Client: A loop tyrosine, with glycine-containing loops around it, marks this site on the methylated-DNA--[protein]-cysteine S-methyltransferase of Actinomycetes, a DNA repair protein. My starting design is a 63-residue minibinder that meets it with two helices.

The target sequence is MRGVTDNARVDVETCASVEIPTPIGPLGVVVTARGVLAVGLGGLTSAEQAARSLNGLVPGSLPGPVERVRGELGEYFEGMRQAFTVPIDWRLSSGYALEVRRMLAETVAYGDTISYSGLARLVRDEDVEGRDGAARAVGRAMATNPVPLLVPCHRVLAADGSLHGFGGGLEMKRRLLALEGAVPATLF

The starting binder is MKEVIKEQKEEGAQGTRQRERNVKRADSEDTIEHAKENLKQYKKNVKKFLKKLEKMLEEEEAQ

The two are predicted to dock like this:
Amino acid sequence: MRGVTDNARVDVETCASVEIPTPIGPLGVVVTARGVLAVGLGGLTSAEQAARSLNGLVPGSLPGPVERVRGELGEYFEGMRQAFTVPIDWRLSSGYALEVRRMLAETVAYGDTISYSGLARLVRDEDVEGRDGAARAVGRAMATNPVPLLVPCHRVLAADGSLHGFGGGLEMKRRLLALEGAVPATLF
Amino acid sequence: MKEVIKEQKEEGAQGTRQRERNVKRADSEDTIEHAKENLKQYKKNVKKFLKKLEKMLEEEEAQ
Repeated sequence: MRGVTDNARVDVETCASVEIPTPIGPLGVVVTARGVLAVGLGGLTSAEQAARSLNGLVPGSLPGPVERVRGELGEYFEGMRQAFTVPIDWRLSSGYALEVRRMLAETVAYGDTISYSGLARLVRDEDVEGRDGAARAVGRAMATNPVPLLVPCHRVLAADGSLHGFGGGLEMKRRLLALEGAVPATLF
Repeated sequence: MKEVIKEQKEEGAQGTRQRERNVKRADSEDTIEHAKENLKQYKKNVKKFLKKLEKMLEEEEAQ
């Protein structure tokens, strides 16, 4: 009985994947018991790839969390919800990027926008590399955001009001802003 | 500019009507409350944006 060699048990944690059709295309969502770990613009591939960077996740079933995020995303795209109540599992964010993404999610509401430099100032008044450096660091945090929509990087614009960039492309960013009643004015 | 403003007014009106329908169709107290809050916030957002566009048109015409 004691002659069997067991590998040390790695603590494992269930994650669940769901792909949700939306007016802006399919969204891939990976959830854990802690909340939404990753969202993939365009489907599950990018969300699941992001999730693999976290050790110990085993695909399985989390019907409560899955149905909650499906419901809230459905309501958002139908114009029945302006704020998400599903928790975010922040484990794919760290350091300055985590600070930026938390500040953005907590302070920039549905239909509001902020500049990259404005968000940098909300996070810390200290600049690591001066004004332009802080804005570029925010830009990197937005470009690598593992949880778009819930961390609303589509609401971050250039100082002149232009869209600048978005992981799902500028048309998707425009459509999300229009859904929120905040059409970014390329006219501005 | 006037044609763009007309299009944006119509888009905002359509989005508002959809949200008004959402409130009427909601079938639970939580869903009604969320739909009403979204309608309120959406109308505020559209109004803010249209004011900005109308101000730009006025400035253009005042040249």

How should I read the comparisons?

Consultant: Every structure and every effect on binding here is computed, not measured. Each mutant is made from the current lead, the best design so far, and compared with it. Substitutions are always in the binder, and every residue we name with a number above 63, such as that tyrosine, Tyr110, is the target's.

Client: What does Phe49His do, in the second helix?

Consultant: It is predicted to be very harmful. Phe49 rests against the target's Val183, and with histidine the binder has no reliable placement. Losing that nonpolar contact may matter in this design, but there is no dependable new structure to confirm it.

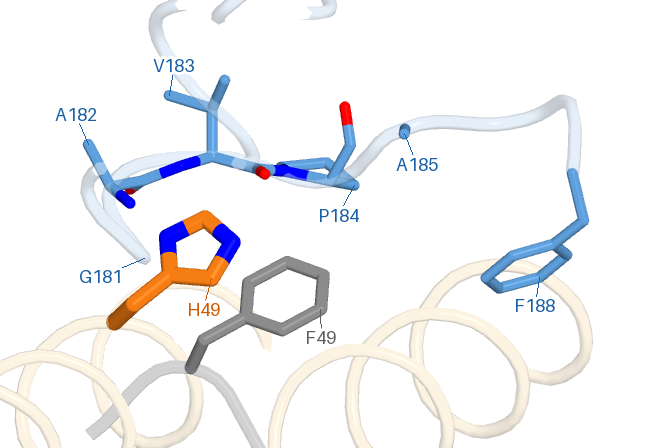
Phe49His, with the old side chain in gray, the new one in orange, and target residues including Ala182, Val183 and Pro184 in blue. These views use one predicted model apiece and draw its polar contacts as dashes; the text counts only contacts that most of the models share.

Client: And His34Trp, earlier in that helix?

Consultant: It scores far below the starting design. His34 only grazes the target's Met80, Arg81 and Gln82, and the mutant cannot be positioned with confidence. The large, rigid indole may fit poorly beside that loop.

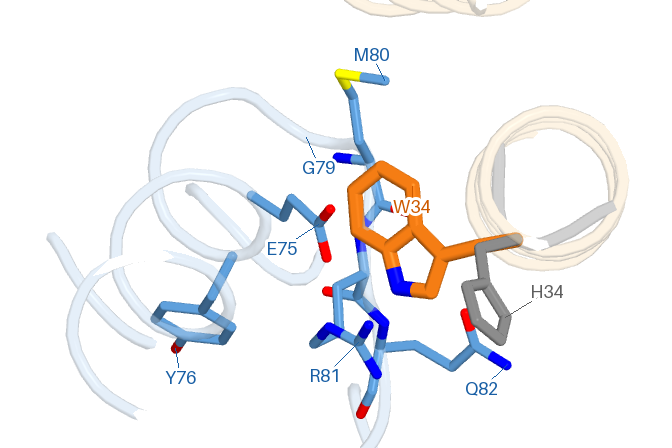
His34Trp laid onto the earlier design's pose, near target Met80, Arg81 and Gln82.

Client: How does Lys52Val fare?

Consultant: The prediction is strongly unfavorable. Lys52, late in the second helix, has no consistent partner on the target, yet valine leaves the complex uncertain. The contacts don't explain this, though valine's low helix propensity could contribute.

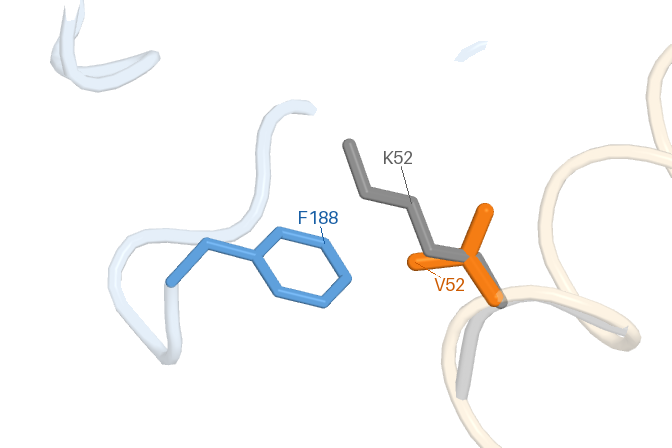
Lys52Val overlaid on the earlier design's pose, with target Phe188.

Client: What about Asn45Tyr?

Consultant: This mutant also falls far below the start. From the second helix, Asn45 hydrogen-bonds to the target backbone at Tyr110 and Glu180 and lies against Gly181. Tyrosine yields no convincing bound arrangement, probably because its ring cannot fit where a small amide approaches the main chain so closely.

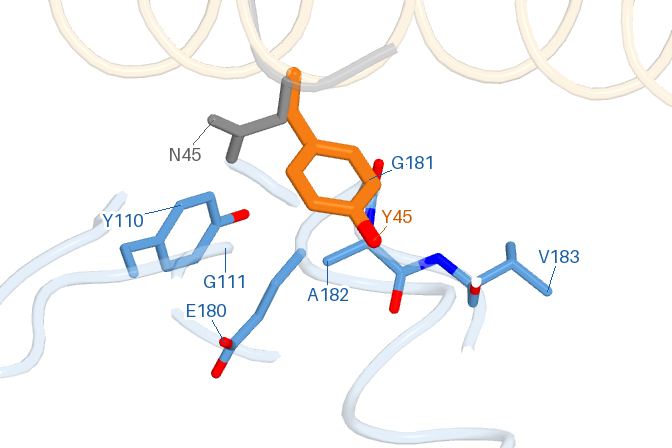
Asn45Tyr placed on the earlier design's pose, among target Tyr110, Gly111, Glu180 and Gly181.

Client: What happens with His34Arg?

Consultant: It is predicted to be helpful and becomes the current lead. Where histidine merely brushed the surface, arginine forms a salt bridge with the target's Glu75, despite lying near the positive Arg81. A long, flexible cation seems to suit this spot better than either ring. Elsewhere, binder Met56 shifts from target Phe188 to Ala185.

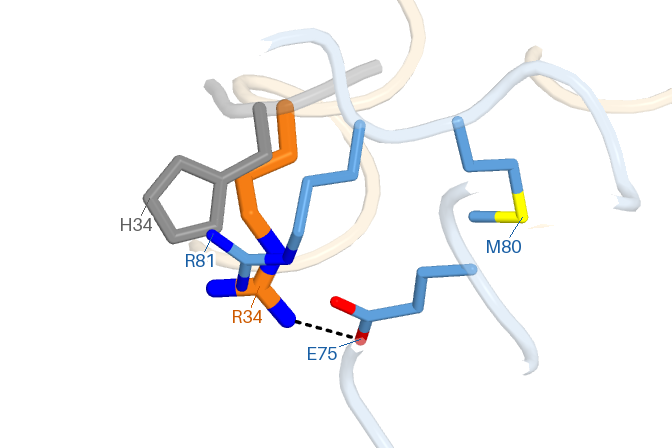
His34Arg with target Glu75, Met80 and Arg81.

Client: With Arg34 in place, what does Gln41Thr do?

Consultant: It is predicted to be harmless, scoring about level with the current lead, and is not kept. Gln41, midway along the second helix, hardly reaches target Tyr110, while threonine touches Gln82 and hydrogen-bonds to it. That bond may only repay the cost of displacing water.

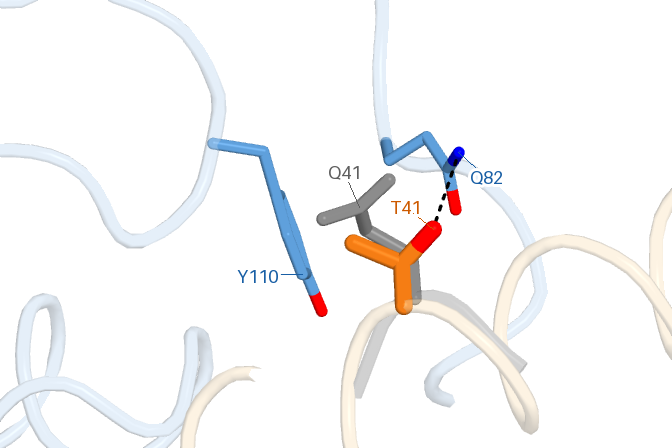
Gln41Thr with target Gln82 and Tyr110.

Client: How about Asn38Val, a turn away?

Consultant: It scores far below the current lead. Asn38 nestles against the target's Gly79 and Met80 and hydrogen-bonds to Gln82 and Tyr110. With valine, no trustworthy complex emerges. A side chain that branches right beside the backbone may crowd this spot or strain the helix.

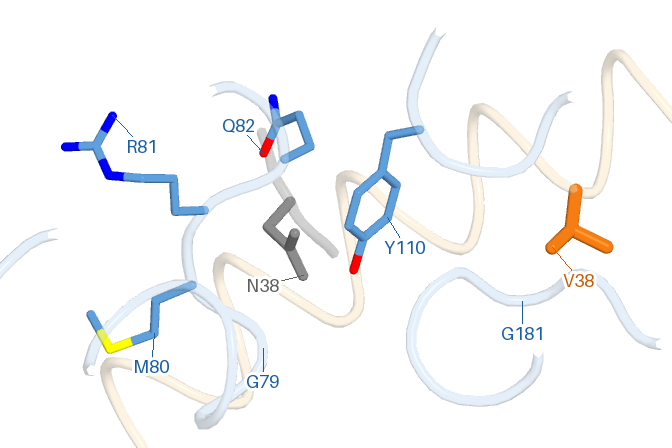
Asn38Val superimposed on the earlier design's pose, by target Gly79, Met80, Gln82 and Tyr110.

Client: And Asn38Asp?

Consultant: That is predicted to be severely harmful too. Aspartate has nearly the shape of asparagine, yet the binder's position becomes unreliable. Charge is the likely problem, since a carboxylate would be costly to shield from water against Gly79 and Met80.

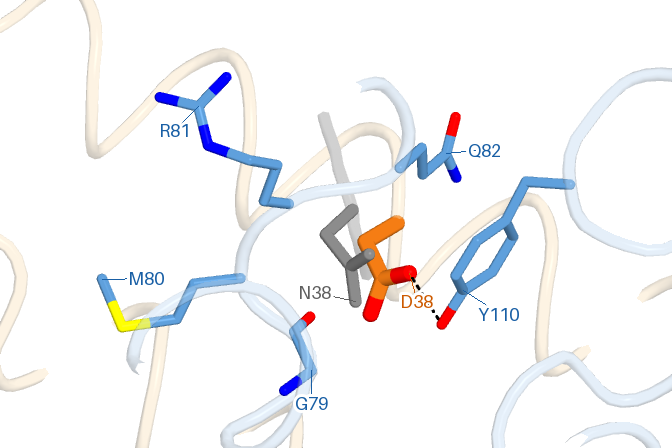
Asn38Asp beside target Gly79, Met80, Gln82 and Tyr110.

Client: In the first helix, what does Gln8Leu do?

Consultant: It scores below the current lead. Both side chains lean on the target's Val183, so the contacts offer no explanation. A greasier residue beside a nonpolar partner is not automatically an improvement.

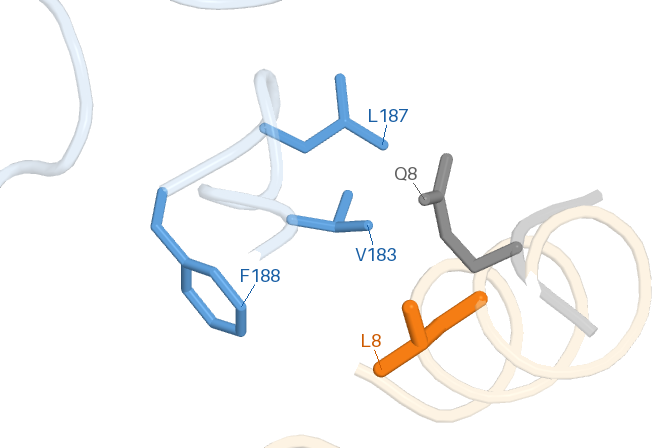
Gln8Leu with target Val183, Leu187 and Phe188.

Client: Where does Asn45Ser land?

Consultant: Below the current lead, though the drop is smaller than with tyrosine. Serine keeps the hydrogen bond to the target backbone at Glu180 and adds bonds at Gly111 and Gly181, but loses the one at Tyr110. Asparagine's span between Tyr110 and Glu180 appears to be worth more than those replacements.

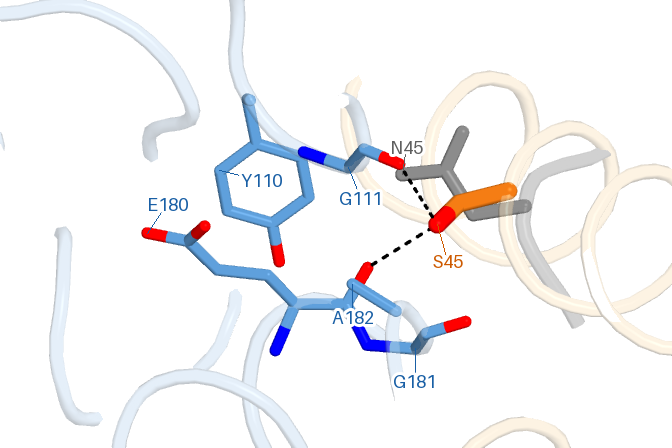
Asn45Ser among target Tyr110, Gly111, Glu180 and Gly181.

Client: What is expected of Asn38Gln?

Consultant: A large loss in predicted binding. Glutamine retains the amide that asparagine offers to Gln82 and Tyr110, but the mutant finds no well-defined seat. One extra methylene may be more than the space allows.

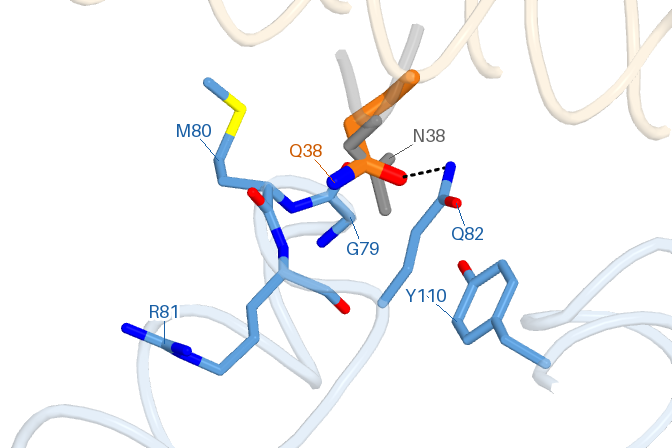
Asn38Gln near target Gly79, Met80, Gln82 and Tyr110.

Client: How does Glu11Trp compare?

Consultant: It scores far below the current lead. Glu11, in the first helix, forms a salt bridge with the target's Arg174. Tryptophan trades that for contact with Ala178, Gly181 and Val183 through Ala185. Meanwhile binder Gln8 leaves Val183, Met56 leaves Ala185, and Asn38 loses its bond to Gln82. The ring plausibly costs both a charge pair and the fit elsewhere.

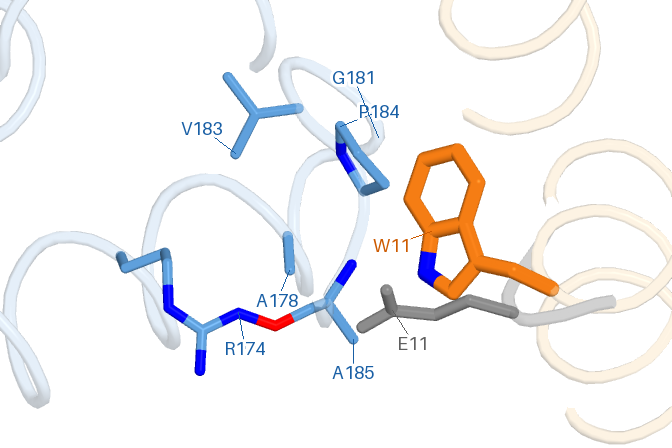
Glu11Trp with target Arg174, Ala178, Val183 and Pro184.

Client: And Phe49Ser?

Consultant: It comes out about even, so the current lead keeps phenylalanine. Serine still touches target Val183, adds Ala182 and hydrogen-bonds to the backbone of Gly181. Farther off, binder Arg34 gains a bond to the Met80 backbone, while Asn22 and Asn38 lose theirs to Gly79 and Gln82, respectively. Gains and losses may cancel, and the aromatic ring seems dispensable here.

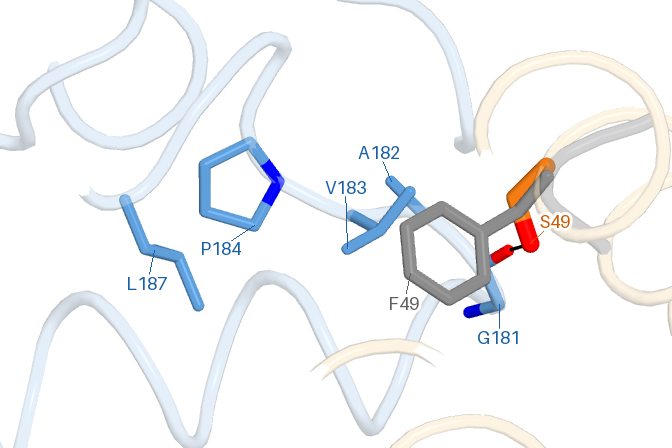
Phe49Ser beside target Gly181, Ala182 and Val183.

Client: What does Thr31Arg do, near the start of the second helix?

Consultant: It scores above the current lead and is carried forward with Arg34. Threonine only skims target Met80, whereas arginine lies against it and forms a salt bridge with Glu75. Its long carbon stem and charged tip probably suit that pairing of nonpolar and acidic neighbors. Binder Val4 and Phe49 also pick up Leu187 and Pro184, while Gln8 and Met56 let go of Val183 and Ala185.

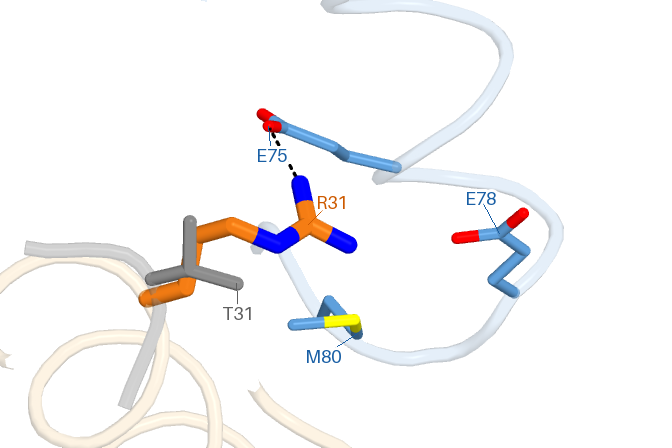
Thr31Arg with target Glu75, Glu78 and Met80.

Client: How does Phe49His fare on this background?

Consultant: Here it is predicted to be helpful, and it joins the current lead. Histidine keeps phenylalanine's contacts with target Ala182 and Val183, gives up Pro184, and hydrogen-bonds to the backbone of Gly111. Binder Gln8, Asn45 and Leu53 gain contact with Val183, Gly111 and Ala185, respectively. The same substitution scores very poorly in the starting design, which differs only at positions 31 and 34. Perhaps the arginines steady the binder enough for a polar ring to find its partner.

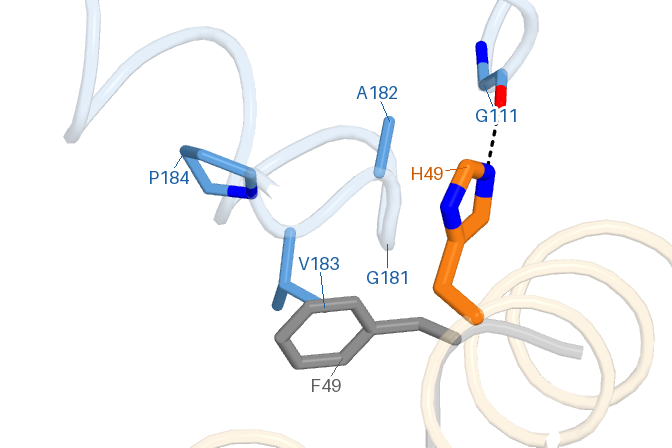
Phe49His with target Gly111, Ala182, Val183 and Pro184.

Client: What about Arg19Met, in the first helix?

Consultant: That mutant ranks far lower. Arg19 lies against the target's Gly79 and hydrogen-bonds to Tyr110 and the backbone of Leu179. Methionine leaves the binding geometry unresolved. It is long but lacks the guanidinium donors, which likely tie these separate stretches of the target to the binder.

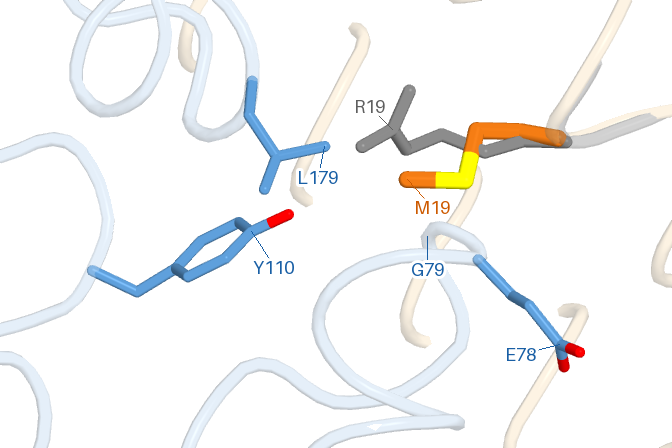
Arg19Met laid over the earlier design's pose, with target Gly79, Tyr110 and Leu179.

Client: And Asn38Ala?

Consultant: It is predicted to be harmless, with no real gain, so asparagine stays. Alanine loses the hydrogen bonds to Gln82 and Tyr110 and makes only glancing contact. Binder Glu11 gains contact with Ala178, and Arg34 and Ala35 with Met80, while Arg19, Asn22 and Tyr42 give up some interactions. This suggests that fitting the space without a charge matters more at position 38 than the hydrogen bonds do.

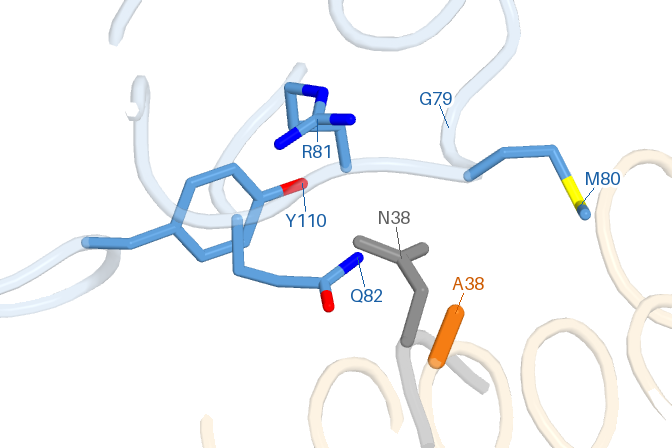
Asn38Ala by target Gly79, Met80, Gln82 and Tyr110.

Client: What does Asn38Gln do in the current lead?

Consultant: It again scores far below. Asparagine's close fit against Gly79 and Met80 gives way to a complex too uncertain to interpret. Adding Arg31 and His49 apparently makes no room for the longer amide.

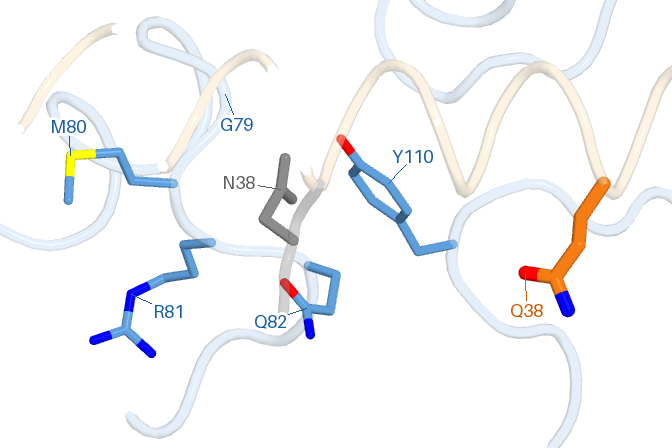
Asn38Gln set onto the earlier design's pose, near target Gly79, Met80, Gln82 and Tyr110.

Client: Which design is best overall?

Consultant: Thr31Arg + His34Arg + Phe49His, which scores far above the start and has a confidently predicted interface.

Its sequence is MKEVIKEQKEEGAQGTRQRERNVKRADSEDRIERAKENLKQYKKNVKKHLKKLEKMLEEEEAQ

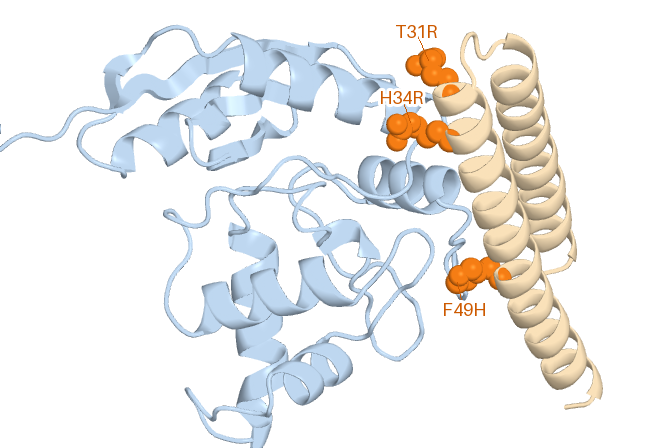
The whole final complex, with the target in pale blue, the binder in pale orange and the side chains of Thr31Arg + His34Arg + Phe49His as orange spheres.

Client: So what does this target want from a binder?

Consultant: The predictions favor polar side chains sized to reach its backbone. On the binder, that means arginine at 19 for Tyr110 and Leu179, and asparagine at 45 for Tyr110 and Glu180. Position 38 does best small and neutral, as asparagine or alanine. Arginines are favored at 31 and 34. Each pairs with Glu75 when introduced, but in the final model both rest on Met80 without those salt bridges, so charge may be only part of their value. Histidine at 49 is favored with both arginines present.

Glutamate at 11, paired with target Arg174, and glutamine at 8, against Val183, beat their alternatives. Binder Asn22, Tyr42 and Lys48 also engage the target, and Val4, Leu53 and Met56 cover its Leu187 and Ala185, though no mutant tests them.

The predictions argue against bulky aromatics at 11, 34 and 45, serine at 45, and branching, negative charge or extra length at 38. They also disfavor the nonpolar replacements leucine at 8, methionine at 19 and valine at 52.